User: My target is a 2Fe-2S ferredoxin-type domain-containing protein from Pseudomonadota, and my starting design is an 82-residue minibinder.

Target: MIEIRFVLTSGEVVTVASEEGISVMEAAVRNSVPGIAAECGGCLSCGTCHAHLSAEFAGRVPPPGEMESAMLDNVIDPRPGSRLTCQVIVTPALNGAEFRIPEGGY

Starting binder: QSASERRFHRLFWLALKNADVDLLNELRRAVRSGRMSVPKRMRQIVKLVLKMSEDELRRMAEEQSRRIRRFERRNGVTLNPQ

What is the site like?

Model: It centres on a cysteine-rich target loop, A38 to C46, flanked by helical stretches carrying M25 and E26, and E66, M67, A70 and M71. All structures and binding effects discussed here are computed predictions, not experimental findings.

User: Binder I68, in helix 4, rests against target C43. Should I expect I to M at position 68 to leave binding intact, or change it?

Model: Change it, for the worse, in the prediction. The variant has no reliable pose, so contacts cannot explain why. The starting design remains the template, the best design so far, on which changes are made.

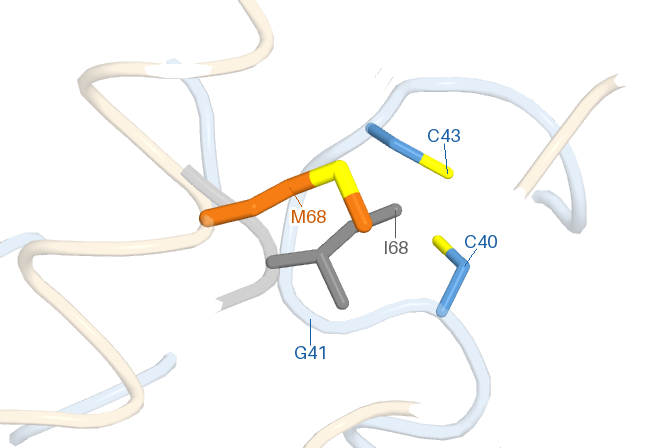
I to M at position 68, with the old side chain in gray, the new in orange, and target C40, G41 and C43 in blue. The close-ups each come from a single predicted structure, whose polar contacts are dashed; only those that persist from model to model count as bonds in the text.

User: Binder H9, in helix 1, hydrogen-bonds to target S45, including its backbone. Does H to Y at position 9 gain or lose affinity?

Model: It gains predicted affinity and becomes the template. Tyrosine lies against target E39 and S45 and hydrogen-bonds to E39. Its longer reach probably lets the hydroxyl meet the acid while the ring covers the serine.

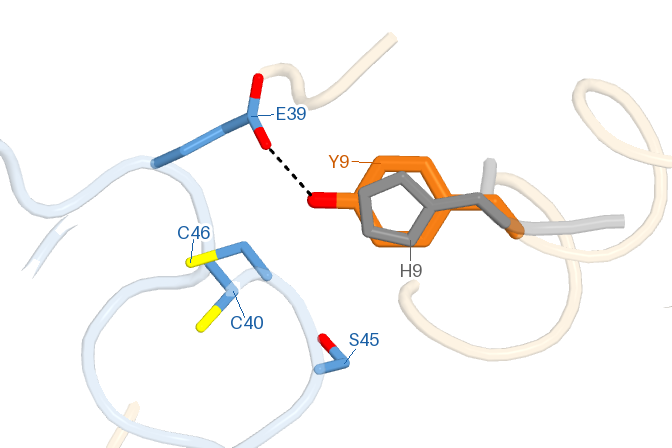
H to Y at position 9, with target E39, C40, S45 and C46.

User: Binder loop residue M52 grazes target M67, and binder F71, in helix 4, covers target M25, A38 and G41. Evaluate M to N at position 52 with F to Y at position 71: better binder, worse, or equivalent?

Model: A far worse binder, as modelled, with no dependable pose. The added hydroxyl may suit that largely nonpolar patch poorly, but either change could be responsible.

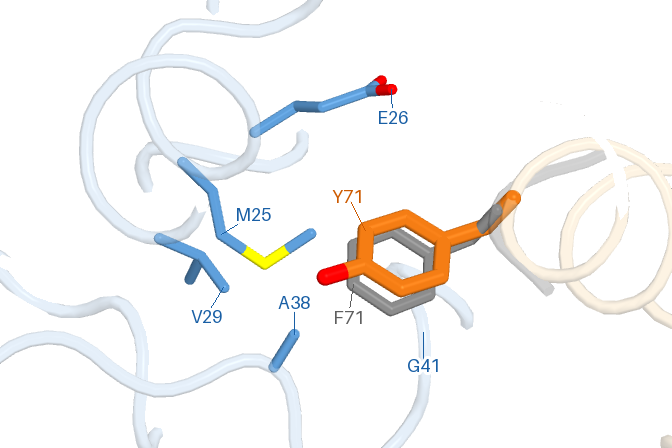
F to Y at position 71, with target M25, A38 and G41.

User: In binder helix 4, E54 makes no lasting contact and Q64 touches target C43. Is E to Q at position 54 with Q to M at position 64 predicted to bind more strongly?

Model: Yes, it is, and both changes enter the template. Binder Q54 still has no steady partner, while M64 keeps the contact with target C43. Nonpolar methionine plausibly suits cysteine better than an amide does, though neither change is tested alone.

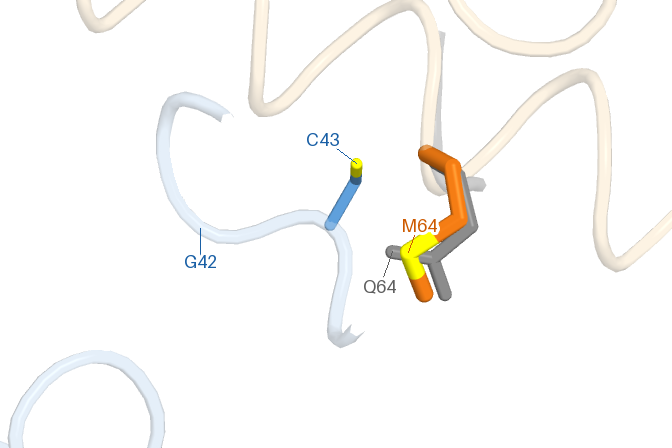
Q to M at position 64, with target G42 and C43.

User: In this template, binder R41, in helix 3, forms a salt bridge with target E39 and leans on target C46. How does R to I at position 41 fare?

Model: It fares far worse in the prediction. Isoleucine meets target N74 and V75 instead. Binder N75 gains contacts with target E26 and R30, and binder R74 no longer sits near the like charge of R30, but these apparently cannot replace arginine's hold on the loop.

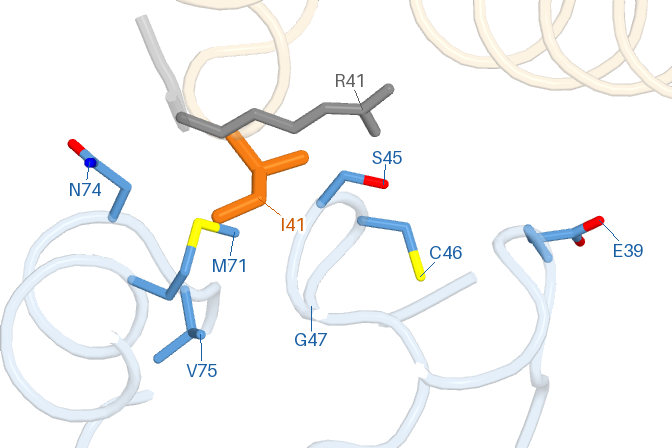
R to I at position 41, with target E39, C46, N74 and V75.

User: Binder M60, in helix 4, sits against target M67. What verdict would you give M to F at position 60?

Model: Unfavourable; predicted binding goes down. The ring still touches target M67, but binder R41 loses its salt bridge to target E39. The stiffer, bulkier side chain may shift how the binder sits.

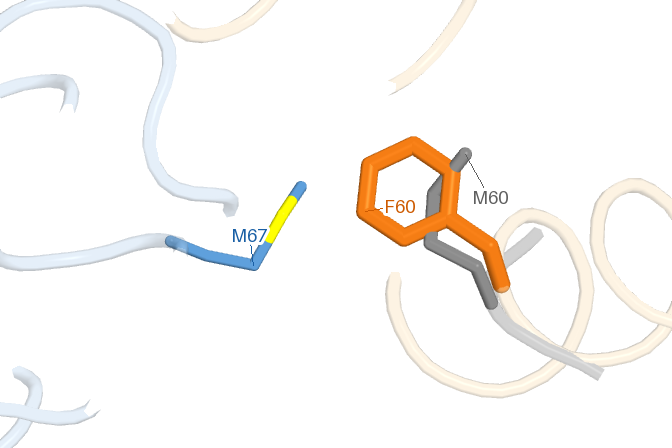
M to F at position 60, with target M67.

User: Binder loop residue L79 brushes target A38 through G41. Should I expect L to F at position 79 to leave binding intact?

Model: No, expect a large change for the worse. The ring settles on target A38 and G41. Binder F71 trades target G41 for E26 and V29, and binder R41 loses its salt bridge. The new ring seems to crowd a neighbour out of place.

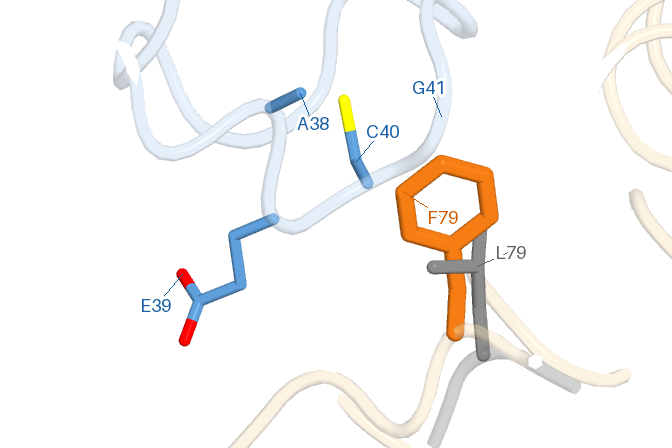
L to F at position 79, with target A38, E39, C40 and G41.

User: At that same lightly touching leucine, does L to N at position 79 gain or lose affinity?

Model: It loses a great deal of predicted affinity, and no trustworthy pose emerges. With both a larger ring and a polar amide faring badly, a moderate aliphatic side chain seems to fit best. The template keeps L79.

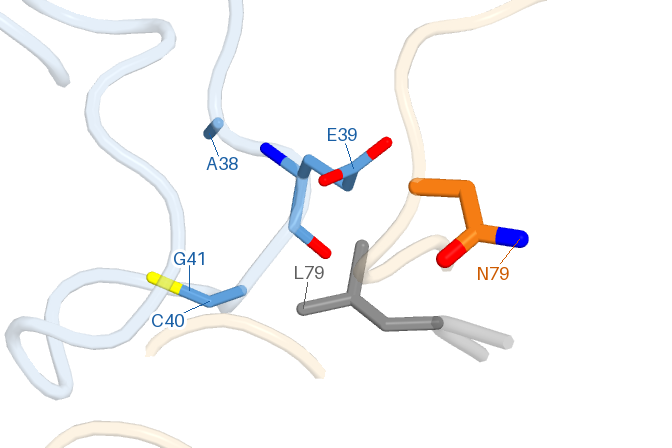
L to N at position 79, laid onto the template's pose, with target A38 through G41.

User: In binder helix 3, M42 skims target S45 and M71, while L48 contacts target E66 and M67. Evaluate M to L at position 42 with L to H at position 48.

Model: A much worse binder, by prediction. Binder L42 sits against target S45 and M71, but H48 retains only target E66. Binder I45 also loses target L44, and binder M60 loses target M67. Polar histidine may unsettle this hydrophobic cluster, although the two changes cannot be separated.

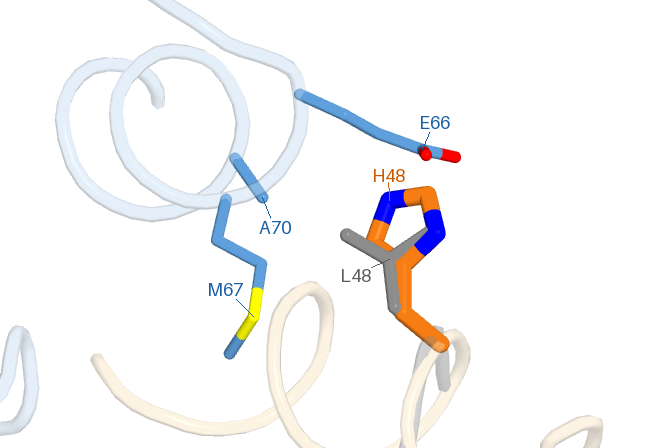
L to H at position 48, with target E66, M67 and A70.

User: Binder R67, in helix 4, hydrogen-bonds to target Q87. Is R to S at position 67 predicted to bind more strongly?

Model: No, it is predicted to bind more weakly. Serine bonds to the backbone of target G42 instead, probably being too short to reach Q87. Binder R41 also exchanges its salt bridge for a hydrogen bond to the backbone of target S45.

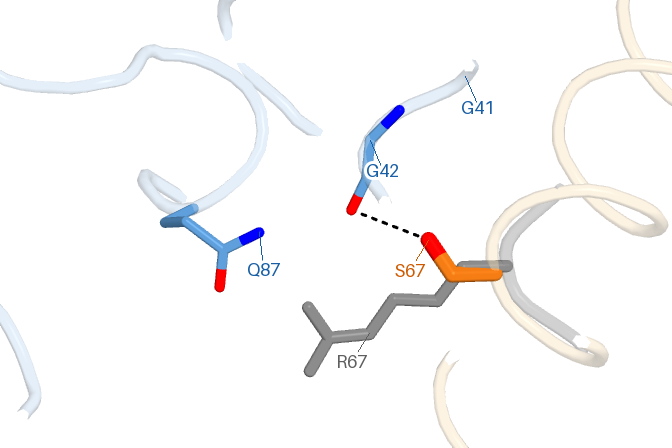
R to S at position 67, with target G41, G42 and Q87.

User: How does R to Y at position 67 fare, replacing that same partner of target Q87?

Model: It fares far worse in the modelling, with no clear placement on the target. A rigid ring may be unable to follow arginine's flexible path, but there are no contacts to confirm that. Binder R67 stays.

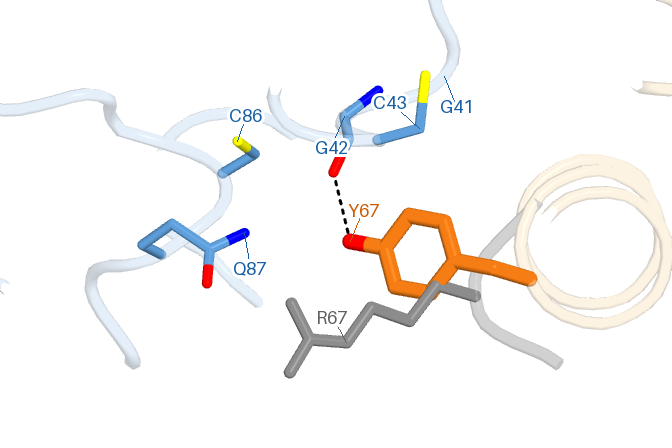
R to Y at position 67, with target G42, C43, C86 and Q87.

User: Binder W13, in helix 1, lies on target C40 and hydrogen-bonds to its backbone. Binder N75, in helix 4, hydrogen-bonds to target E26. What is your verdict on W to F at position 13 with N to S at position 75?

Model: Strongly unfavourable; computed binding drops sharply. Phenylalanine touches target C40 and C43 but lacks tryptophan's hydrogen-bonding NH. Serine finds no steady partner, and binder P81 leaves target E39. The lost hydrogen bonds probably matter, though each one's share is unknown.

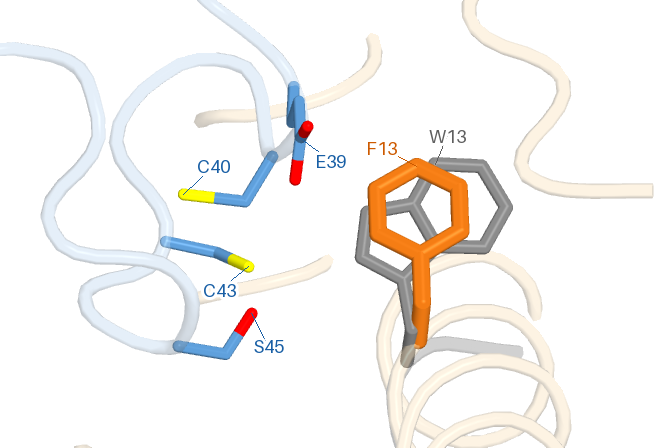
W to F at position 13, with target E39, C40, C43 and S45.

User: Binder Q44, in helix 3, presses on target A70 and D73. Should I expect Q to G at position 44 to leave binding intact, or change it?

Model: Change it, for the better, in the prediction, and this variant becomes the template. Glycine only grazes target A70 and N74, while binder L48 now reaches A70. Removing the side chain probably lets the helices sit closer, outweighing glycine's usual cost to helix stability.

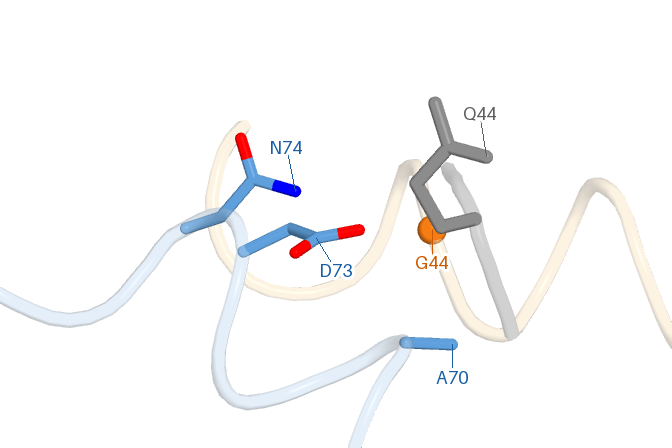
Q to G at position 44, with target A70, D73 and N74.

User: Binder F71 still covers target M25, A38 and G41. Does F to M at position 71 gain or lose affinity?

Model: It loses predicted affinity by a wide margin. Methionine keeps target M25 and G41 and adds V29, but gives up A38; binder Y9 picks up target C46. A flat ring likely covers this patch of small residues better than a flexible chain.

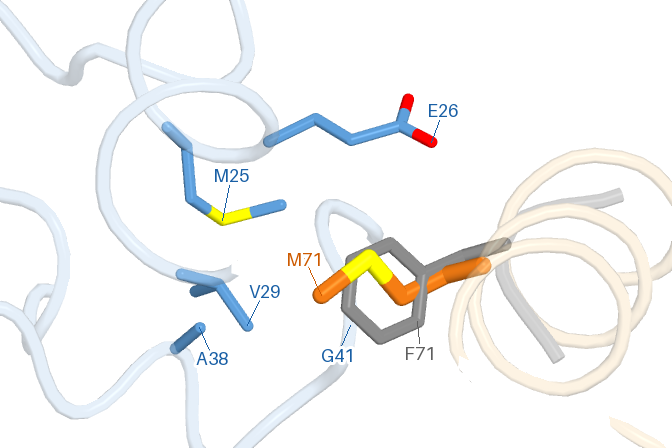
F to M at position 71, with target M25, V29, A38 and G41.

User: Binder G44 has only glancing contact with target A70 and N74. Evaluate G to I at position 44: better, worse, or equivalent?

Model: Far worse, as computed, and without a convincing pose. Since glycine also outperforms glutamine, the likely reason is too little room for a bulky side chain against the target helix.

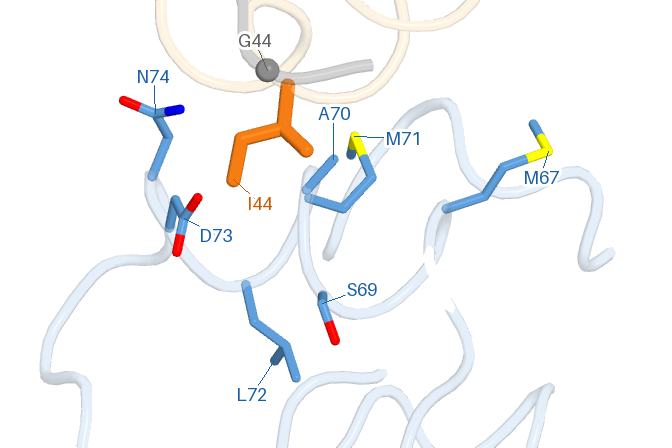
G to I at position 44, laid onto the template's pose, with target A70, M71, D73 and N74.

User: Binder R41 bridges to target E39, and both touches target C46 and hydrogen-bonds to its backbone. Binder loop residue P81 also rests on target E39. Is R to Q at position 41 with P to L at position 81 predicted to bind more strongly?

Model: No, it is predicted to bind much more weakly. Leucine keeps the contact with target E39, but glutamine merely brushes target M71 and N74, and binder L48 loses target A70. Losing arginine is the likelier cause, given the isoleucine variant at position 41, though the proline change may contribute.

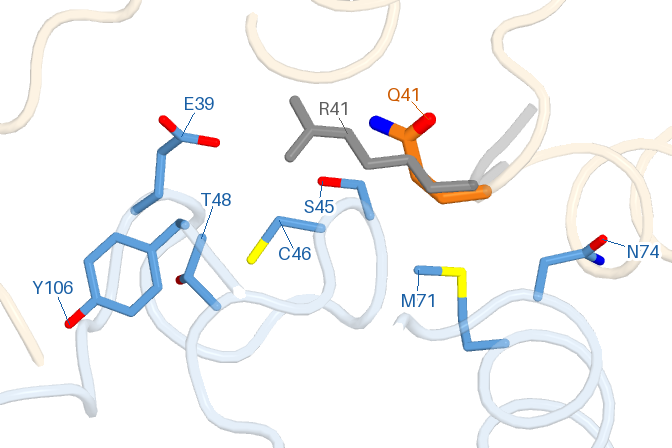
R to Q at position 41, with target E39, C46, M71 and N74.

User: Which design is best overall?

Model: The template carrying H to Y at position 9, Q to G at position 44, E to Q at position 54 and Q to M at position 64. It is predicted to bind far better than the start, with a confidently modelled interface.

Final binder: QSASERRFYRLFWLALKNADVDLLNELRRAVRSGRMSVPKRMRGIVKLVLKMSQDELRRMAEEMSRRIRRFERRNGVTLNPQ

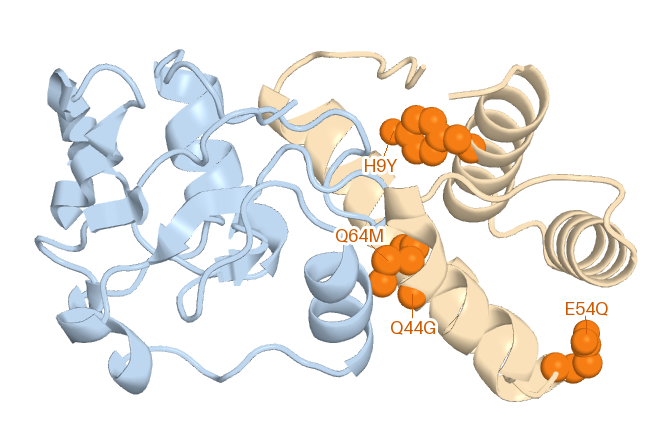
The final complex, with the target in pale blue, the binder in pale orange, and side chains that differ from the start as orange spheres.

User: What does this target want from a binder?

Model: The predictions favour surrounding the cysteine-rich loop with nonpolar side chains and well-placed polar groups. Binder Y9 and R41 engage target E39 through a hydroxyl and a positive charge, while binder W13 and R41 hydrogen-bond to the loop's backbone. Binder F12 covers target S45, and binder L16, M64 and I68 gather around target C43.

On one flank, they favour hydrophobic binder I45, L48 and M60 against target M67, with glycine at position 44 leaving room. Elsewhere, they favour phenylalanine at binder position 71, a long arginine at 67 reaching target Q87, and leucine at 79. Binder R74 and N75 supply polar partners for target E26.

They disfavour bulk at binder position 44, aromatic rings at 60, 67 or 79, methionine at 68 or 71, small polar residues at 67 or 79, and giving up arginine at 41. Several variants make new contacts and still fare worse, so judge each change by what it displaces as well as what it adds.